User: The target is an EthD domain-containing protein from Bacillales: MAKLIVIYEKPKDVEGFEKHYFGIHMPLARKFPKLTGASALRVVSAQNTDREPYLVVEAEFGSADDLRAALASAEGQAVTEDVANLIPFLHRPPVILIAE
The starting nanobody is the baseline: QVQLVESGGGLVQAGGSLKVSCAASGRTISYYALAWFRQAPGKEREFVSGIEWDGSTYYADSVKGRFTISRDNTKNTVSLQMDSLKPEDTAVYYCAAHLIFYLLRGGEKKGPYWGQGTQVTVSS

In silico complex, binder last:
């Protein structure tokens, strides 16, 4: 099992971020090949961080190889290219984690 | 879309120095991880150096201490200063960009934006 985890800080434009994320970005991300699970969780409490986390997103795959192939796919390219459309709503890039 | 164009390649004597640069257009690359790869004739493309959005740098063992990667987000460029050049550094040098450094570091050919390359030739 492998996970792609993305942590967005509180946007400088919350309404714009949510409109694009849920209306465009998340539908693209659900097209990842071999996706086995996905969640988007609003952060209600954070400790020992100054990054002000706002939304935690997880995409799960059966293996690290499946995750890498998904990121390299046409669907994965569309997702990563669309992150550039989220950036204007954010103070800085999201934290991106790859975990097994 | 991001377009990457390398420049600064050429012929140099062993022991010499050369700086290659990569200019990006289409979008700012300030949020991207950037890397240099090289490919000698008959060999696989190999990782040379990388730099993350926050300035963290990485080098292949074969170039560590001789090469220095840098980025200039205001000019939308990434550069590689190559000192103490050796004949085995002769290759086409490619710059690459991707949001996720893990993908660049792993050498994935699909996903990243790639330049068309610049030739570096080190004569003995």
């Amino acid at each position: 099992m492998a996970k792609l985890i993305v942590i967005y800080e509180k946007p400088k434009d919350v309404e714009g971020f949510e409109k694009h994320y849920f209306g465009i970005h998340m539908p693209l991300a659900r097209k990842f090949p071999k996706l086995t699970g996905a969640s988007a969780l609003r952060v209600v409490s954070a400790q020992n961080t100054d990054r002000e986390p706002y939304l935690v997103v997880e995409a799960e795959f059966g293996s690290a190889d499946d995750l890498r192939a998904a990121l390299a796919s046409a669907e994965g390219q569309a997702v990563t290219e669309d992150v550039a459309n989220l950036i204007p709503f954010l103070h800085r890039p999201p934290v991106i984690l790859i975990a097994e | 879309q991001v377009q990457l164009v390398e420049s600064g390649g050429g012929l140099v004597q062993a022991g010499g120095s050369l700086k290659v640069s990569c200019a990006a257009s289409g979008r700012t690359i300030s949020y991207y991880a950037l890397a240099w790869f090289r490919q000698a004739p008959g060999k696989e493309r190999e990782f040379v150096s990388g730099i993350e959005w926050d300035g963290s740098t990485y080098y292949a063992d074969s170039v560590k201490g001789r090469f220095t990667i840098s980025r200039d987000n205001t000019k939308n460029t990434v550069s590689l200063q190559m000192d103490s050049l050796k004949p085995e550094d002769t290759a086409v040098y490619y710059c690459a960009a991707h949001l996720i450094f893990y993908l660049l570091r792993g050498g994935e050919k699909k996903g990243p934006y790639w330049g068309q390359g610049t030739q570096v030739t080190v004569s003995s």
Structures and effects alike are worked out by computation from modelled interfaces, and none of them is measured. Counting residues sequentially along each chain, take A33->P in CDR1 first. A33 has no steady contact with the target. Does this mutation weaken the interaction between the binder and the target?

Model: Yes, the prediction is a much weaker interaction, so the baseline stays as it is. The mutant has no reliably modelled placement on the target, so no new contacts can be read. As A33 touches nothing on the target, the harm is probably indirect: proline is rigid and may disturb the shape of the loop.

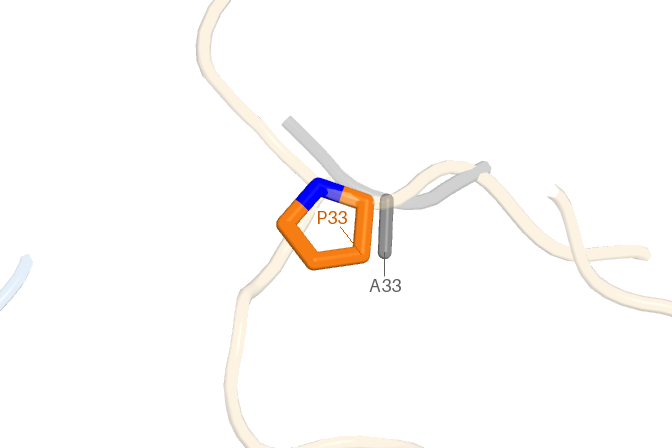
A33->P in close-up, with the old side chain in gray and the new one in orange; no target residue is close enough to be drawn. These views use one predicted model apiece and draw its polar contacts as dashes; the discussion ignores those that don't recur across predictions.

User: Next is L99->S in CDR3. L99 sits against V83, on a target helix, and I96, on a strand. Relative to the baseline, would it be expected to raise or lower binding?

Model: Lower it, most likely, and by a wide margin; the baseline is kept. The model gives no dependable position for S99. A likely reason is that serine is small and polar, a poor replacement for a greasy side chain between V83 and I96.

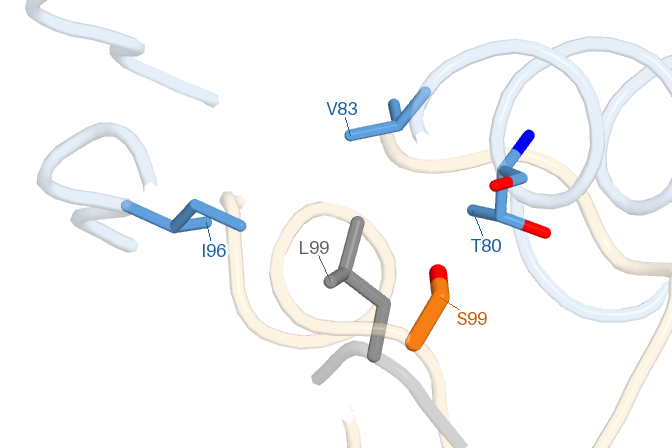
L99->S laid onto the earlier design's pose, near target residues T80, V83 and I96.

User: Now Y31->L in CDR1. Y31 rests on the target's I87 and P93. After this mutation, does the binder bind the target more or less avidly?

Model: Less avidly, according to the prediction, so Y31 stays in the baseline. The modelled pose is too uncertain to assign contacts to L31. Leucine is still hydrophobic, so the loss may reflect the missing aromatic ring.

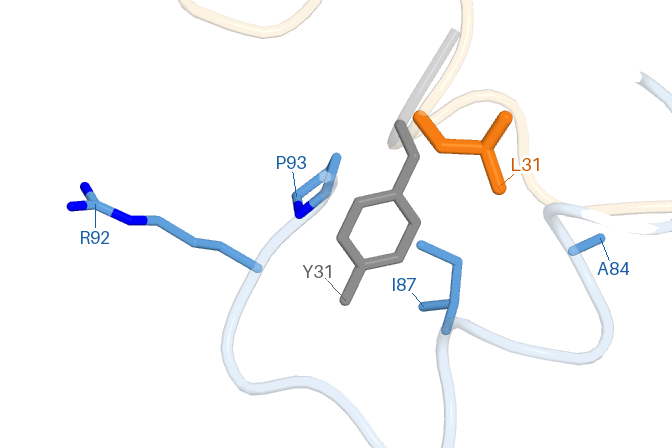
Y31->L in close-up, with target residues A84, I87, R92 and P93.

User: What about R27->T, also in CDR1? The R27 side chain hydrogen-bonds to the backbone of the target's E81 and lies against A84. Is this a favourable change for binding?

Model: No, it is predicted to be unfavourable, and the baseline does not change. T27 cannot be placed with confidence. Threonine is shorter and uncharged, so it probably cannot replace what arginine does beside the acidic E81.

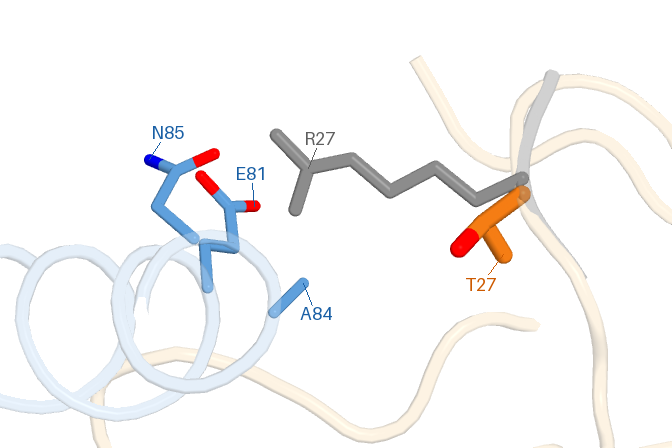
R27->T laid onto the earlier design's pose, near target residues E81, A84 and N85.

User: In CDR3, Y102 makes a hydrogen bond to the target's R68 and also packs against R68 and I98. Does Y102->I weaken the interaction?

Model: Yes, the computed effect is a severe weakening, and the baseline keeps Y102. The mutant's interface is not resolved well enough to list contacts for I102. Isoleucine can offer a greasy surface but no side-chain hydrogen bond, which probably matters next to R68.

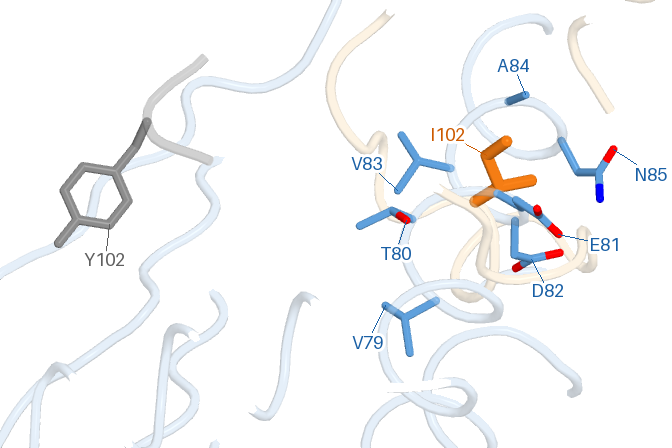
Y102->I laid onto the earlier design's pose, with target residues including T80, E81, V83 and A84.

User: At the same position, Y102->D would put a negative charge near the positively charged R68. Relative to the baseline, would that raise or lower binding?

Model: Lower it, most likely, and again by a large amount. The baseline is unchanged, and D102 has no trustworthy modelled contacts. Opposite charge alone does not seem to be enough here. Aspartate lacks tyrosine's broad aromatic surface, which is probably needed against R68 and I98.

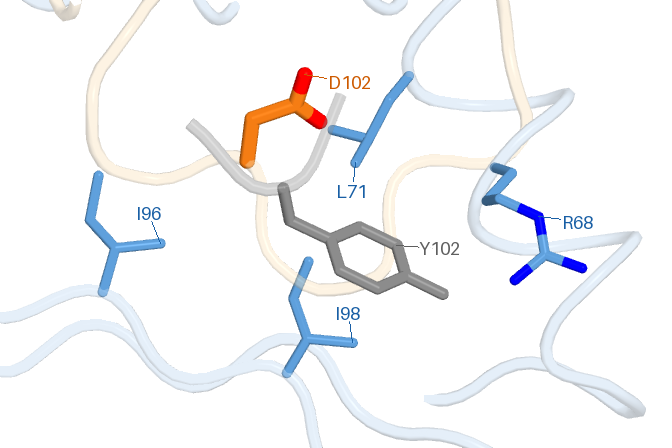
Y102->D laid onto the earlier design's pose, near target residues R68, L71, I96 and I98.

User: I100, in CDR3, packs against L71 on a target helix and I96 on a strand. With I100->M, does the binder bind more or less avidly?

Model: Far less avidly, the model suggests, so I100 remains in the baseline. No settled pose emerges for M100. Both side chains are hydrophobic, so lost greasiness is not the explanation. Methionine's longer, more flexible shape may simply fit this spot less well.

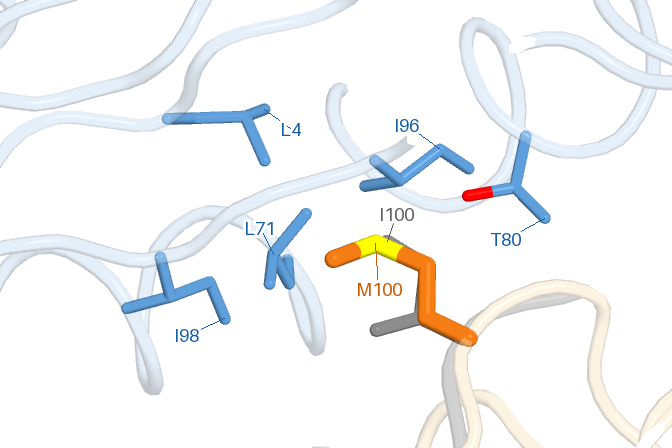
I100->M in close-up, with target residues L4, L71, T80, I96 and I98.

User: K110, late in CDR3, only grazes the target's A72. Is K110->M a favourable change for binding?

Model: No, it is predicted to be very unfavourable, and the baseline stands. The mutant offers no confident contacts for M110. The mutation removes a positive charge, but such a slight contact does not explain so large a loss, and the cause remains open.

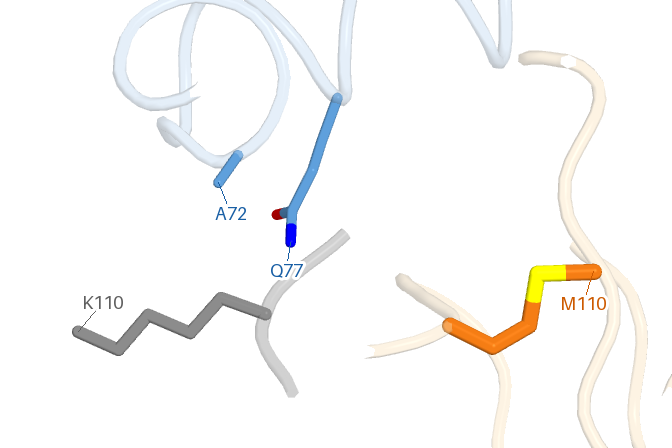
K110->M laid onto the earlier design's pose, near target residues A72 and Q77.

User: Back to L99, which packs against V83 and I96. Does L99->P weaken the interaction?

Model: Yes, and the predicted weakening is again large, so the baseline keeps L99. The position of P99 on the target is left unclear. Proline is nonpolar, so polarity cannot be the fault this time; its smaller, rigid ring probably fills the space less well than leucine.

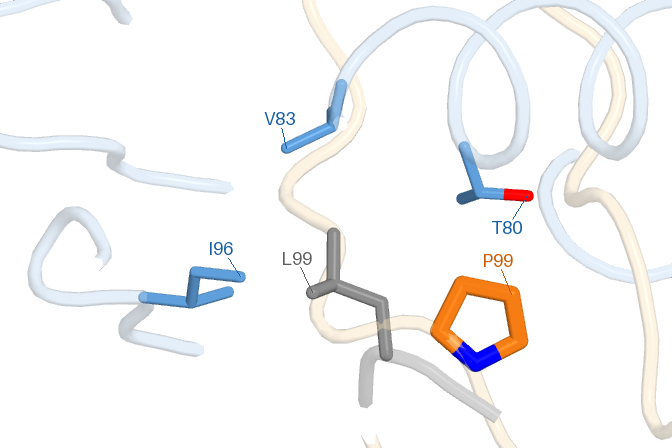
L99->P laid onto the earlier design's pose, near target residues T80, V83 and I96.

User: H98, at the start of the CDR3 contact region, packs against T80 on a target helix. Would H98->N be expected to raise or lower binding relative to the baseline?

Model: Lower it, most likely, so H98 is retained. The prediction does not fix N98 in a dependable place. Asparagine is also polar, but it is smaller and has no aromatic ring, so it probably covers T80 less well.

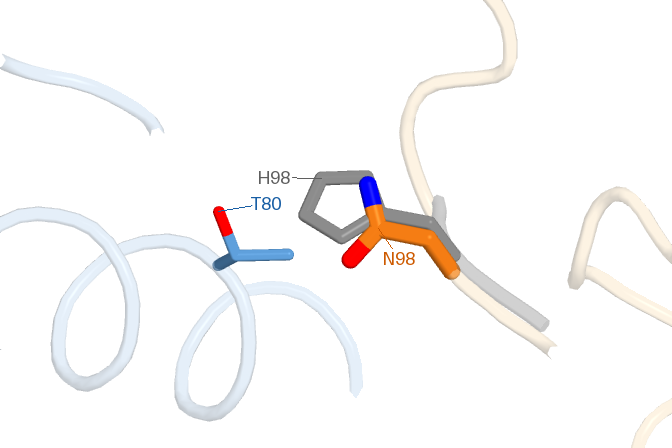
H98->N in close-up, with target residue T80.

User: Y31 comes up again, this time as Y31->V. It still lies against I87 and P93. Does the binder then bind more or less avidly?

Model: Less avidly, by the prediction, and the baseline is not replaced. The model is unsure how V31 would sit. Valine, like leucine, is hydrophobic but lacks an aromatic ring, and it is smaller too, so it probably covers I87 and P93 poorly.

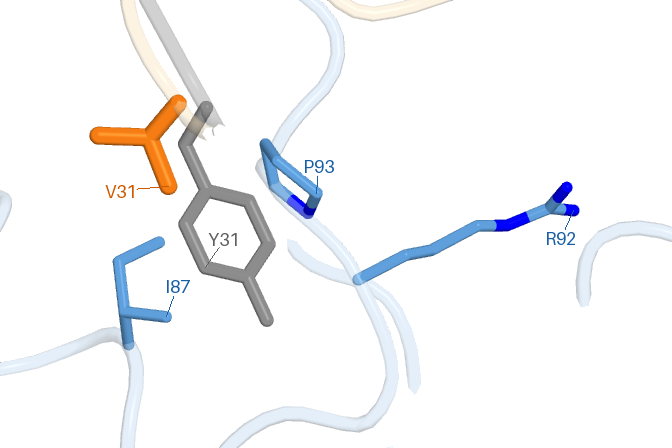
Y31->V in close-up, with target residues I87, R92 and P93.

User: G106, in CDR3, has no steady contact with the target. Is G106->Y a favourable change for binding?

Model: Yes, it is predicted to be favourable, and this mutant becomes the new baseline. Y106 hydrogen-bonds to the target's R68 and packs against it. Glycine has no side chain to offer, so the gain probably comes from the added aromatic, hydrogen-bonding group.

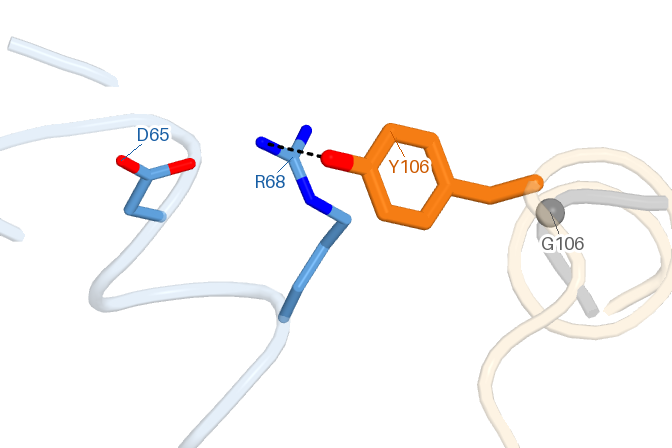
G106->Y in close-up, with target residues D65 and R68.

User: With Y106 now in the baseline, consider Y113->S. Y113, near the end of CDR3, hydrogen-bonds to E81 and packs against it. Does this mutation weaken the interaction?

Model: Yes, it is expected to weaken it, so the baseline keeps Y113. S113 has no steady contact with the target, probably because serine is too small to replace tyrosine at E81. Other contacts shift too. R27 trades its hydrogen bond to the E81 backbone for a salt bridge with E81, and the backbone of K110 gains a hydrogen bond to Q77, but Y106 loses its contacts with R68.

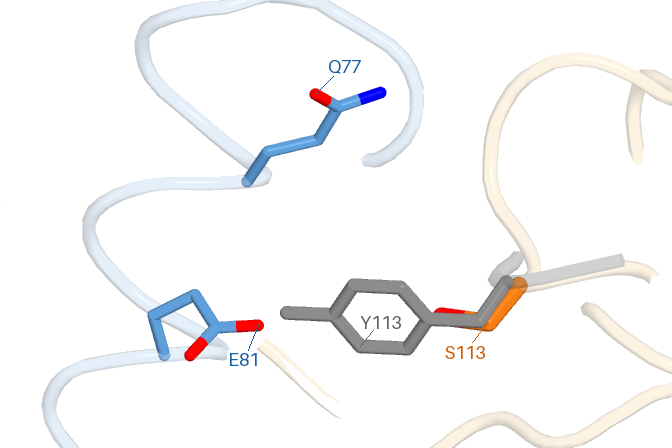
Y113->S in close-up, with target residues Q77 and E81.

User: R27 is in the baseline with its side chain bonded to the E81 backbone and resting on A84. Relative to that, would R27->E raise or lower binding?

Model: Lower it, most likely, and strongly. R27 stays, and E27 has no well-defined modelled contacts. Glutamate reverses the charge, so it would probably be repelled by the negatively charged E81.

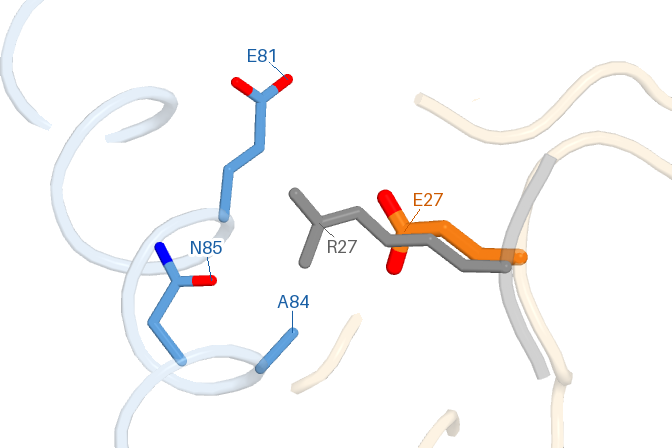
R27->E in close-up, with target residues E81, A84 and N85.

User: T57, in CDR2, has no steady contact with the target. After T57->A, does the binder bind more or less avidly?

Model: More avidly, the prediction says, so this mutant becomes the baseline, now carrying both Y106 and A57. A57 does not touch the target steadily either, and no other contact change accounts for the gain. The contacts leave it unexplained.

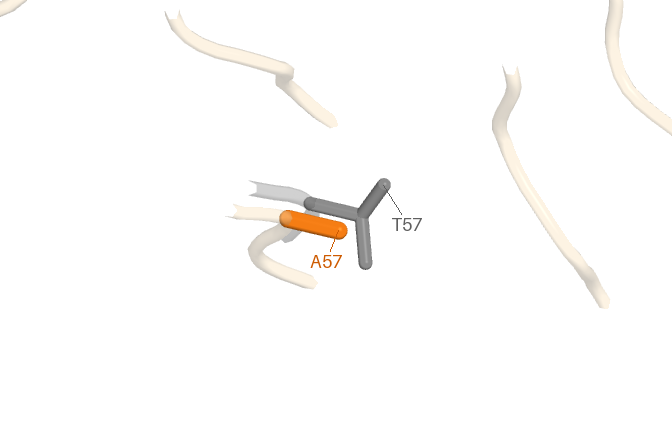
T57->A in close-up; no target residue is close enough to be drawn.

User: From that baseline, take F101->L in CDR3. F101 has no steady contact with the target, although its neighbours I100 and Y102 do. Is this a favourable change?

Model: Yes, it is computed to be favourable, and the mutant becomes the baseline. L101 still makes no steady contact itself, but the binder's L103 now also packs against R68. The smaller leucine may let the loop settle slightly differently, though that is only a tentative reading.

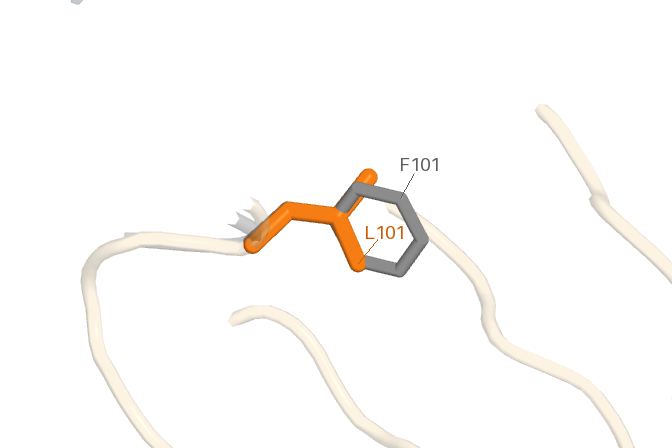
F101->L in close-up; no target residue is close enough to be drawn.

User: Which design is the best overall?

Model: It is the last baseline, which carries G106Y+T57A+F101L, written G106->Y + T57->A + F101->L in the style used here. It is predicted to bind far better than the starting nanobody, with moderate confidence in its modelled interface.
Final design: QVQLVESGGGLVQAGGSLKVSCAASGRTISYYALAWFRQAPGKEREFVSGIEWDGSAYYADSVKGRFTISRDNTKNTVSLQMDSLKPEDTAVYYCAAHLILYLLRYGEKKGPYWGQGTQVTVSS

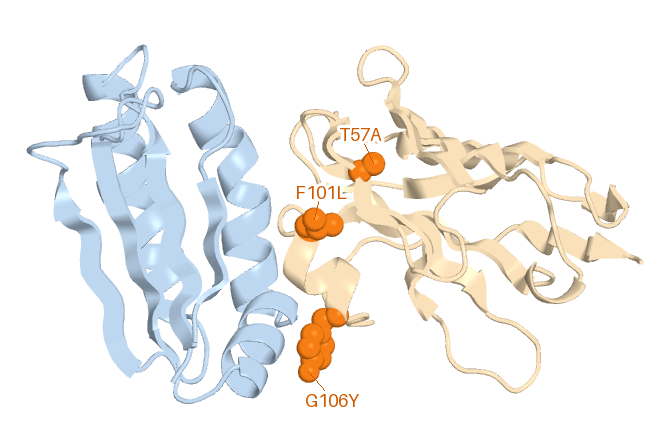
The whole final complex, with the target in pale blue, the binder in pale orange and the side chains that differ from the start as orange spheres.

User: So what does this target want from a binder?

Model: The predictions favor a CDR3 that covers a mostly greasy surface and also meets two charged residues, R68 and E81.

For the greasy part, keep leucine at 99, against T80, V83 and I96, and isoleucine at 100, against L71 and I96. Serine and proline both fail at 99, and even methionine is poorly tolerated at 100, so being hydrophobic is not sufficient.

Around R68, tyrosine suits both 102 and 106, where it combines an aromatic face with a hydrogen bond. At 102, neither a purely greasy isoleucine nor a charged aspartate is an adequate substitute.

Around E81, keep arginine at 27, which forms a salt bridge with it in the final model, and tyrosine at 113, which hydrogen-bonds to it. Avoid a negative charge at 27, and avoid small side chains at either position.

At the edges, keep an aromatic residue at 31, over A84, I87 and P93, and histidine at 98, against T80. W53 on R92 and P93, L103 on R68 and L71, and E108 on A72 also belong to the modelled interface, but no mutation here tests them.

Positions with little or no contact still matter. Avoid proline at 33 and methionine at 110. Alanine at 57 and leucine at 101 are predicted to help, but the contacts do not firmly explain why, so those two are better treated as observations about this design than as general rules.